# Shaping a nanobody against a sensory rhodopsin transducer

The starting design is a 120-residue nanobody modelled against a sensory rhodopsin transducer from Thermaceae, possibly a single domain of it.

Target: MAETSTKSGAQTWFVPDGYLPARGPEGTYVGHDCVCLLNTTSQEARIWLDIYFEDQDPVEGLEVRLLPKRCLHLRMDKPEMLGGFEMPREVPYALRVRSSVPIVVQYSRLDVTQANMAFLSVMGFPQDEG

Starting nanobody: QVQLQESGGGLVQPGGSLRLSCAASGSTITSYYMGWYRQDPGKGRELVALIYPQGSITYAGSVKGRFTISRDNAKNTVYLEMSSLKPEDTAVYYCNAELFSRFGPDIDFWGQGTQVTVSS

Predicted starting complex, target first:
Amino acid sequence: MAETSTKSGAQTWFVPDGYLPARGPEGTYVGHDCVCLLNTTSQEARIWLDIYFEDQDPVEGLEVRLLPKRCLHLRMDKPEMLGGFEMPREVPYALRVRSSVPIVVQYSRLDVTQANMAFLSVMGFPQDEG
Amino acid sequence: QVQLQESGGGLVQPGGSLRLSCAASGSTITSYYMGWYRQDPGKGRELVALIYPQGSITYAGSVKGRFTISRDNAKNTVYLEMSSLKPEDTAVYYCNAELFSRFGPDIDFWGQGTQVTVSS
């Protein structure tokens, strides 16, 4: 019996509601958001982040490499994970994530500005290939 | 506690090569993001290369194609192979080990640095 061929993910994803929260009070936890990437293929994924802002031109083409059959959790508050780009805190942004192979994208945010903290996690929106 | 000791720095002519080593002790580095940074006097530290726990690598644009970071988990050591060195590569080079978690502290450790000087 032949299995139906299915694509595992997409090569373009969108996260319209990006926001790097304030660091929060001094303590164990640090406010941050994260782009989670999954490469289930047998090829290295070349991945480009395009960052869009409300009132300035985008920052495009921040490159990340993700080995075959691996995941990667990009801390958006860590410039070293973004090729040296420092994501401004408390500034709304959106992401387009492009990849040389199909991947799966998830976004999460940890806000520790209040003692009871808030965490959200959402799947990115994949571009339909029609 | 992770302790990091860099070695391999020195004086080299333009176009030359050096190999930096970062030996880690106190804990294994397999789960750490290991990086090389460099610093000119009066400036902040700039990322040179980062190797992720899963093996992915990021390079600063200014060193791409000339530098190679690698990890030897059996020796608990990270390397930076530097080739085609330029005078602007002159800096103190620091090894860094970072551990991130979703619901715990950010943890990082730094070595003491090793001087690289590229001069004719």
């Amino acid at each position: 019996m032949a299995e139906t061929s299915t694509k595992s993910g997409a090569q373009t994803w969108f996260v319209p509601d990006g926001y790097l929260p304030a660091r929060g009070p001094e303590g164990t936890y640090v406010g941050h958001d994260c782009v989670c990437l999954l490469n289930t293929t047998s090829q290295e994924a070349r991945i480009w982040l395009d960052i869009y802002f409300e009132d300035q031109d985008p920052v495009e083409g921040l490159e990340v490499r993700l080995l075959p059959k691996r995941c990667l959790h990009l801390r958006m508050d860590k410039p070293e994970m973004l090729g040296g780009f420092e994501m401004p805190r408390e500034v709304p942004y959106a992401l387009r994530v492009r990849s040389s192979v199909p991947i799966v994208v998830q976004y999460s945010r940890l806000d520790v500005t209040q003692a009871n903290m808030a965490f959200l996690s959402v799947m990115g929106f994949p571009q339909d290939e029609g | 506690q992770v302790q990091l000791q860099e070695s391999g720095g020195g004086l080299v002519q333009p176009g030359g090569s050096l190999r930096l080593s970062c030996a880690a002790s106190g804990s294994t580095i397999t789960s750490y993001y290991m990086g090389w940074y460099r610093q000119d006097p009066g400036k902040g530290r700039e990322l040179v290369a980062l190797i992720y726990p899963q093996g992915s690598i990021t390079y600063a644009g200014s060193v791409k194609g000339r530098f190679t970071i690698s990890r030897d988990n059996a020796k608990n050591t990270v390397y930076l192979e530097m080739s085609s060195l330029k005078p602007e590569d002159t800096a103190v080079y620091y090894c860094n080990a970072e551990l991130f978690s979703r619901f715990g502290p950010d943890i990082d450790f730094w070595g003491q640095g090793t001087q690289v000087t590229v001069s004719s």

Numbering is sequential along each chain and follows no antibody scheme. The binder's CDR2 lies along target R65 to L72, while its Y33, L47 and L50 cover the helix bearing target E80 and M81. In CDR3, R102 and F103 reach target F119, and D106 forms salt bridges with target R75 and K78. Every structure and binding outcome here is computed rather than measured.

## G to I at position 55, I to M at position 57

Do these CDR2 mutations raise binding?

Result: They don't; they lower predicted binding. The original residues only graze target L67 and R65, respectively. The variant cannot be placed reliably, so contacts offer no explanation.

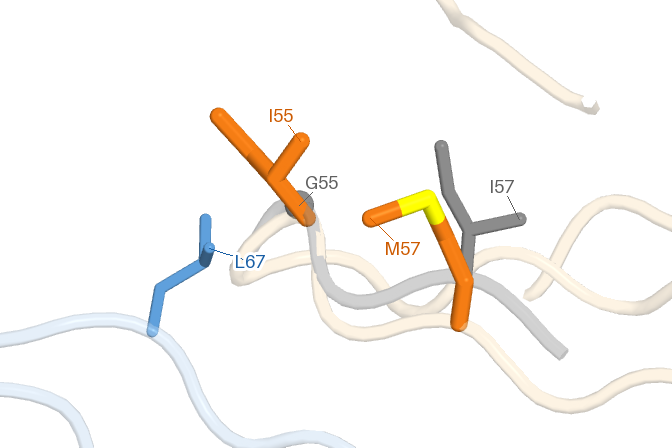
G to I at position 55 and I to M at position 57 with target L67; old side chains are gray, new ones orange and target residues blue. Here and below, any dashes link polar atoms that lie close in one sampled model; the text follows the consensus of the predictions, so the two can differ.

## S to K at position 31, I to M at position 57

Does this pair disrupt association with the target?

Result: No, predicted association is promoted, and both mutations carry forward. CDR1 position 31 makes no lasting contact either way, and M57 loses isoleucine's faint touch on target R65. The benefit may be indirect: binder Q54 now hydrogen-bonds to the backbone of target R65 and L67 and rests against L66.

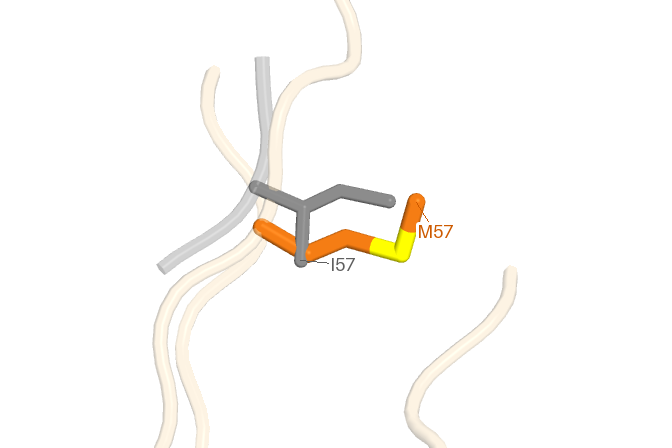
I to M at position 57, with no target residue near enough to draw.

## F to L at position 100, S to F at position 101, P to R at position 105

How do these CDR3 mutations alter recognition?

Result: Predicted recognition worsens. R105 adds a salt bridge to target E26 but approaches the like-charged R23, and F101 gains a backbone hydrogen bond to target R75. The smaller L100 keeps target M81 but loses R75 and K78, and binder Q54 loses its new contacts. The losses may outweigh the gains.

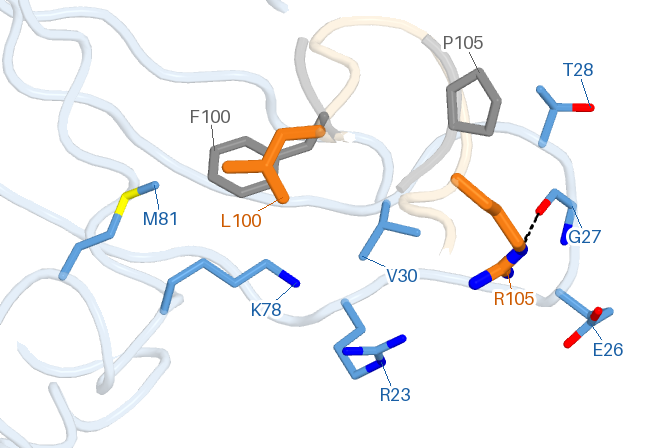
P to R at position 105 and F to L at position 100, with target R23, E26, K78 and M81.

## Y to H at position 52, R to N at position 102, F to W at position 103

Would you expect these mutations to loosen the binder's hold?

Result: Yes, the modelled hold loosens greatly. H52 still meets target L72, and N102 still bonds to target S108. However, W103 keeps only F119 of the target's Y29, L110 and F119 patch, and binder Q54 loses its backbone partners. Tryptophan may fit poorly, though it is not tested alone.

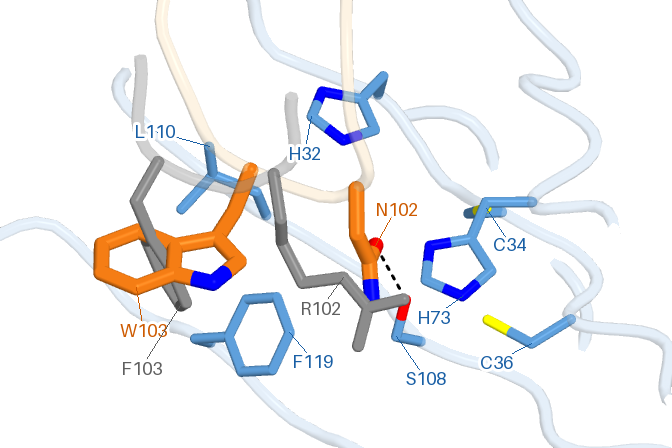
R to N at position 102 and F to W at position 103, with target S108, L110 and F119.

## G to I at position 55, R to Y at position 102

What binding outcome would you expect relative to the best design so far?

Result: Binding is predicted to be severely impaired. R102 normally bonds to target S108 and lies against F119. Without a trustworthy pose, we cannot say what replaces those contacts.

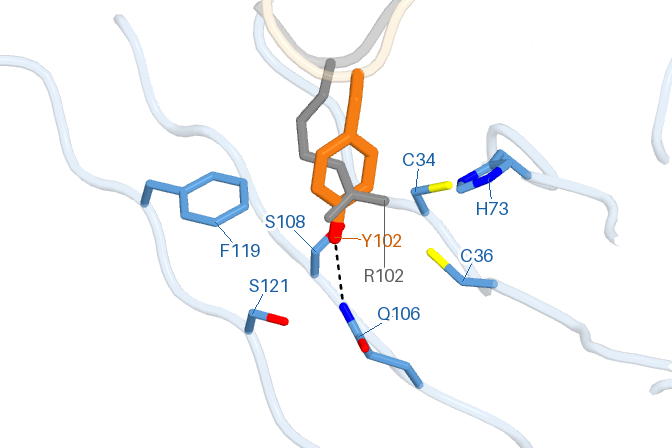
R to Y at position 102, with target C34, S108 and F119.

## Y to K at position 52, S to P at position 101, R to L at position 102

Does this trio raise binding?

Result: It doesn't; predicted binding falls sharply, and no dependable pose emerges. Lysine removes the ring against target L72, proline constrains CDR3, and leucine's side chain cannot hydrogen-bond to target S108. Any of these could contribute.

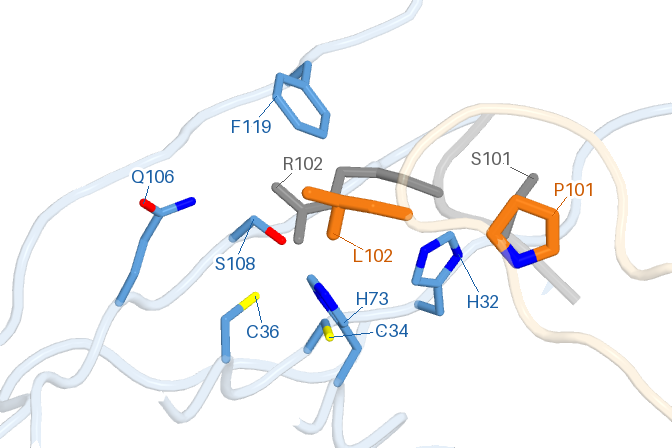
R to L at position 102 and S to P at position 101, with target H32, S108 and F119.

## Q to E at position 54, F to M at position 100

Do these mutations disrupt association?

Result: Yes, computed association is badly disrupted. M100 retains phenylalanine's partners, but E54 keeps only target R70, losing L66 and the bonds to R65 and L67. Binder S56 and R102 also lose packing. Unlike glutamine, glutamate cannot donate a side-chain hydrogen bond to a backbone carbonyl, which may matter here.

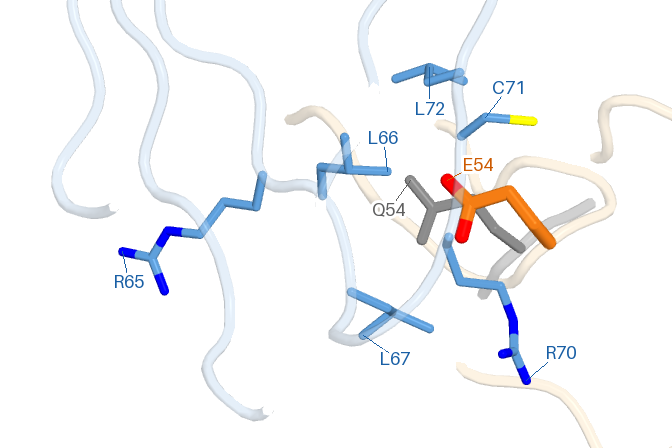
Q to E at position 54, with target R65, L66, L67 and R70.

## Q to G at position 54, S to M at position 56, R to Y at position 102

How does recognition respond to these mutations?

Result: It worsens in the prediction. Y102 keeps target S108 and F119 and adds C36, but G54 and M56 give up their predecessors' hydrogen bonds to the target backbone. Losing these polar anchors is a plausible cause.

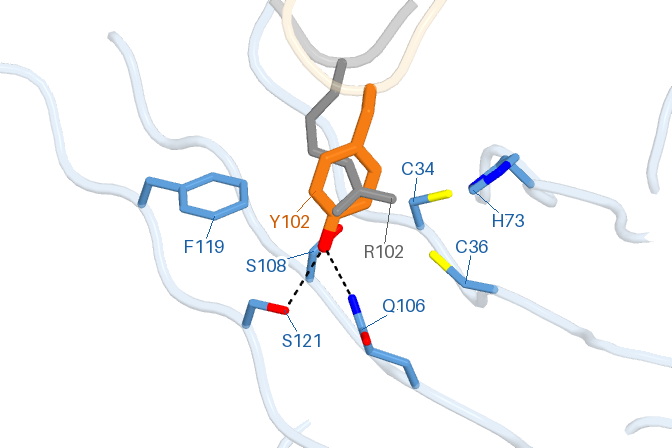
R to Y at position 102, with target C36, S108 and F119.

## Y to F at position 52, S to T at position 101, D to S at position 106

Would you expect this combination to loosen the hold?

Result: No, it tightens the predicted hold, and all three are kept. F52 stays against target L72, while S106 trades aspartate's salt bridges for a hydrogen bond to target K78 and removes a negative charge near D77. Binder T101 and R102 gain backbone hydrogen bonds to target R75. CDR3 may sit better, even though R102 leaves target F119.

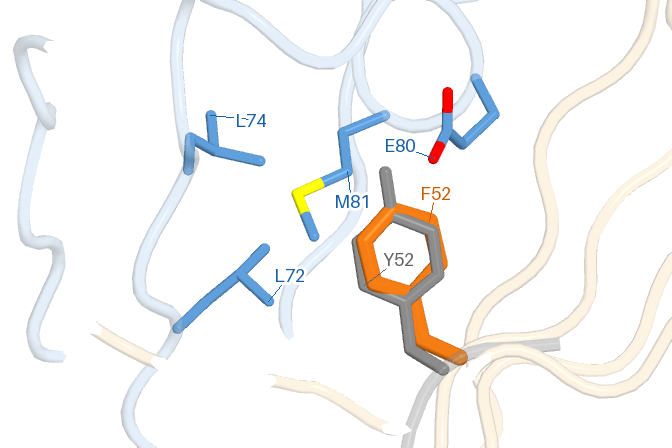
Y to F at position 52, with target L72, L74 and M81.

## F to Y at position 103

How should this variant compare with the best design so far?

Result: Expected binding is comparable, so F103 stays. Both rings meet target Y29, H32, L110 and F119, suggesting that the hydroxyl adds little.

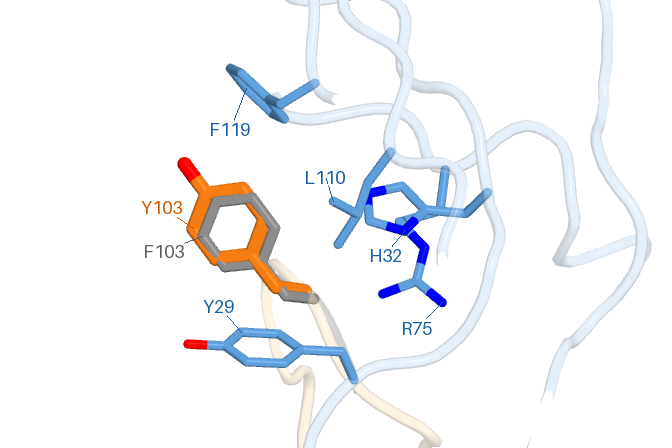
F to Y at position 103, with target Y29, H32, L110 and F119.

## Q to E at position 54, R to Y at position 102

Does this pairing raise binding?

Result: It doesn't; computed binding drops. E54 touches target L72 instead of bonding to R65 and L67. Y102 keeps the bond to target R75 and meets H73, but loses H32, C34 and S108. Either loss could be responsible.

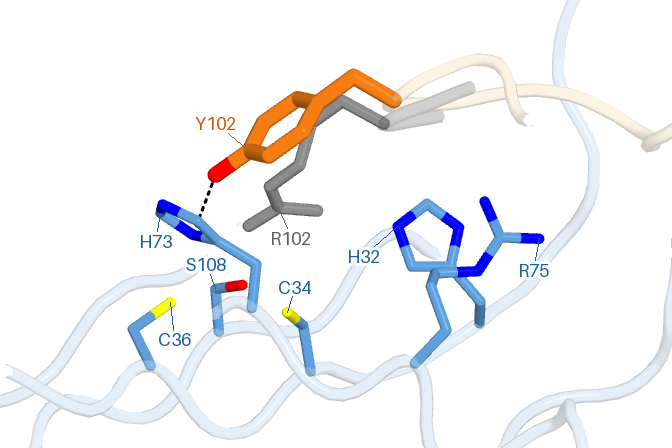
R to Y at position 102, with target H32, H73, R75 and S108.

## G to I at position 55

Does this mutation alone disrupt association?

Result: Yes, predicted association is disrupted. Isoleucine presses against target L67, which glycine only brushes, but binder Q54 loses its bonds to the target backbone. The CDR2 turn may need glycine's small size or flexibility.

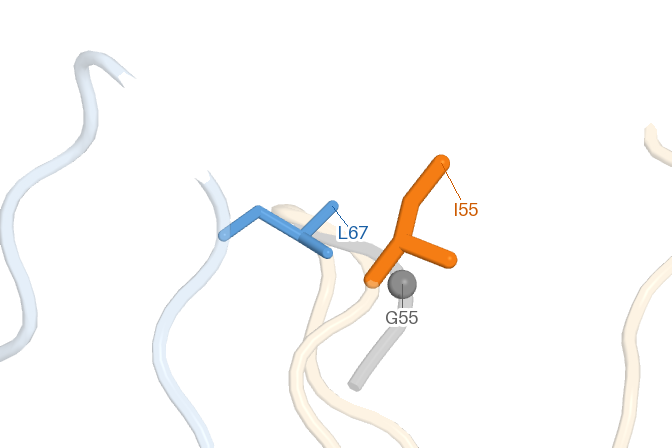
G to I at position 55, with target L67.

## Y to F at position 33, T to V at position 58, Y to S at position 59

How do these CDR1 and CDR2 mutations alter recognition?

Result: Modelled recognition improves, and all three carry forward. F33 keeps target M81, and position 59 remains peripheral. Where threonine hardly engages, V58 nestles against target V64 and M81, a hydrophobic match that may explain the gain. Binder L50 also reaches M81, and binder Q54 switches from the backbone of target R65 and L67 to that of C71.

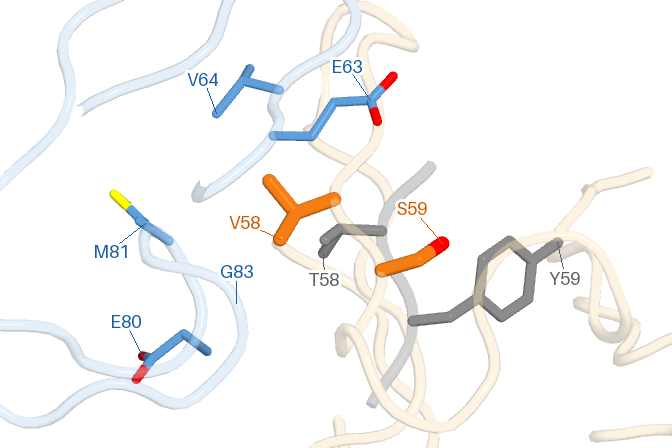
T to V at position 58 and Y to S at position 59, with target E63, V64, M81 and G83.

## S to L at position 59

Would you expect leucine here to loosen the hold?

Result: No, the predicted hold tightens, and L59 is kept. Serine skims target E63 and G83, whereas leucine has no stable partner. Binder M57 gains packing against target R65 while other contacts lapse, so the cause is unclear.

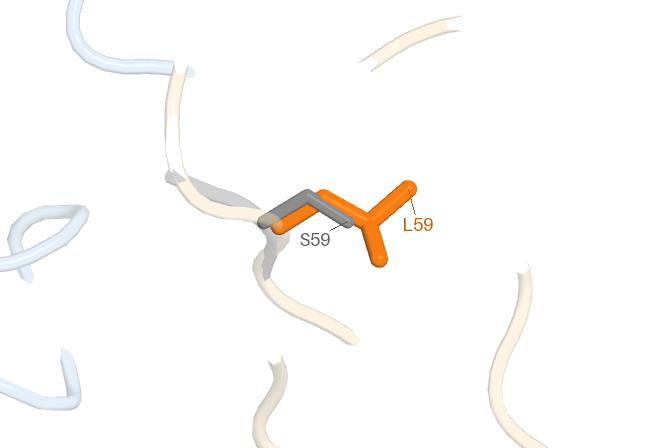
S to L at position 59, with no target residue near enough to draw.

## E to K at position 98

What would you expect from this CDR3 charge reversal?

Result: Predicted binding is impaired relative to the best design so far. E98 forms a salt bridge with target K78 while sitting near the like-charged E80. Lysine bridges to E80 instead, suggesting that the K78 pairing is worth more.

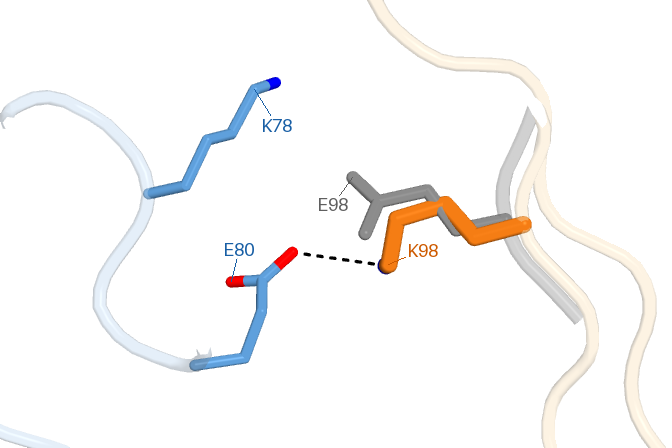
E to K at position 98, with target K78 and E80.

## G to S at position 104

Does serine at this CDR3 position raise binding?

Result: It doesn't; predicted binding is about flat, and G104 stays. Both residues bond to target R75 through their backbone, which probably explains the tolerance.

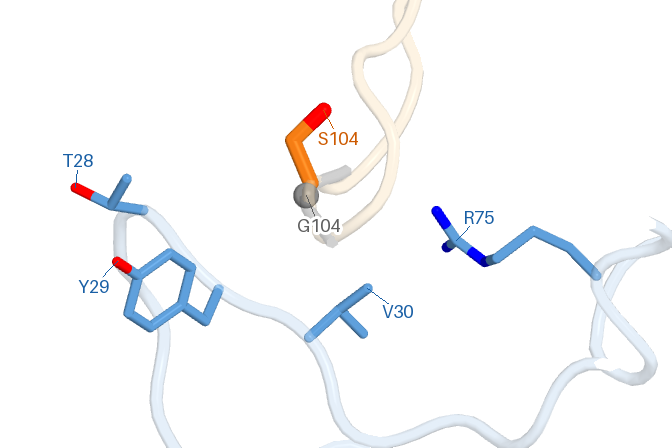
G to S at position 104, with target V30 and R75.

## Q to M at position 54, G to L at position 55

Do these neighbouring mutations disrupt association?

Result: Yes, predicted association is severely disrupted, with no reliable pose to inspect. Methionine lacks the amide that bonds to target C71, and leucine may distort the turn.

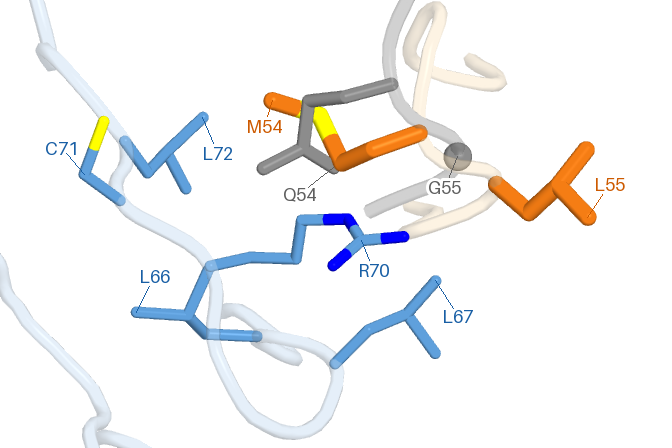
Q to M at position 54 and G to L at position 55, with target L67, R70 and C71.

## What this target wants from a binder

The best design overall is the variant that introduces L59, predicted to bind far better than the start. It also carries K31, F33, F52, M57, V58, T101 and S106.

Final nanobody: QVQLQESGGGLVQPGGSLRLSCAASGSTITKYFMGWYRQDPGKGRELVALIFPQGSMVLAGSVKGRFTISRDNAKNTVYLEMSSLKPEDTAVYYCNAELFTRFGPSIDFWGQGTQVTVSS

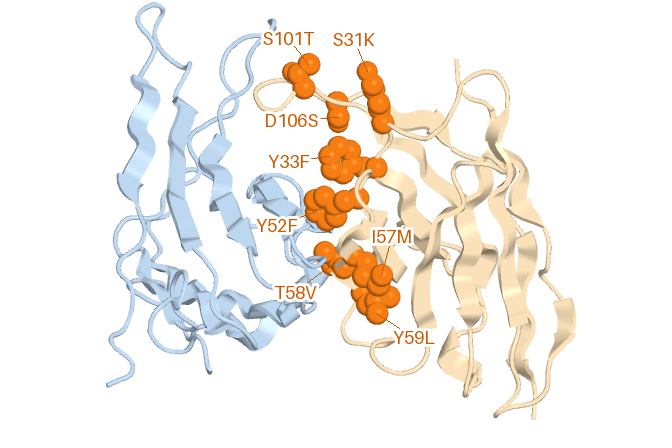
The final complex, with the target pale blue, the binder pale orange and side chains that differ from the start as orange spheres.

The predictions favor hydrophobic binder residues at 33, 50, 52, 58 and 100 around target M81, and phenylalanine or tyrosine at 103 against target Y29, H32, L110 and F119. They favor polar Q54 and S56 bonding to the target backbone, with glycine between them. In CDR3, they favor acidic E98 and small, polar S106 beside target K78, along with backbone hydrogen bonds to target R75.

The clearest things to avoid are isoleucine at binder position 55 and lysine at 98, each predicted to weaken binding alone. Every variant replacing binder Q54 or R102 also fares worse, so the predictions favor keeping both, although neither is mutated in isolation.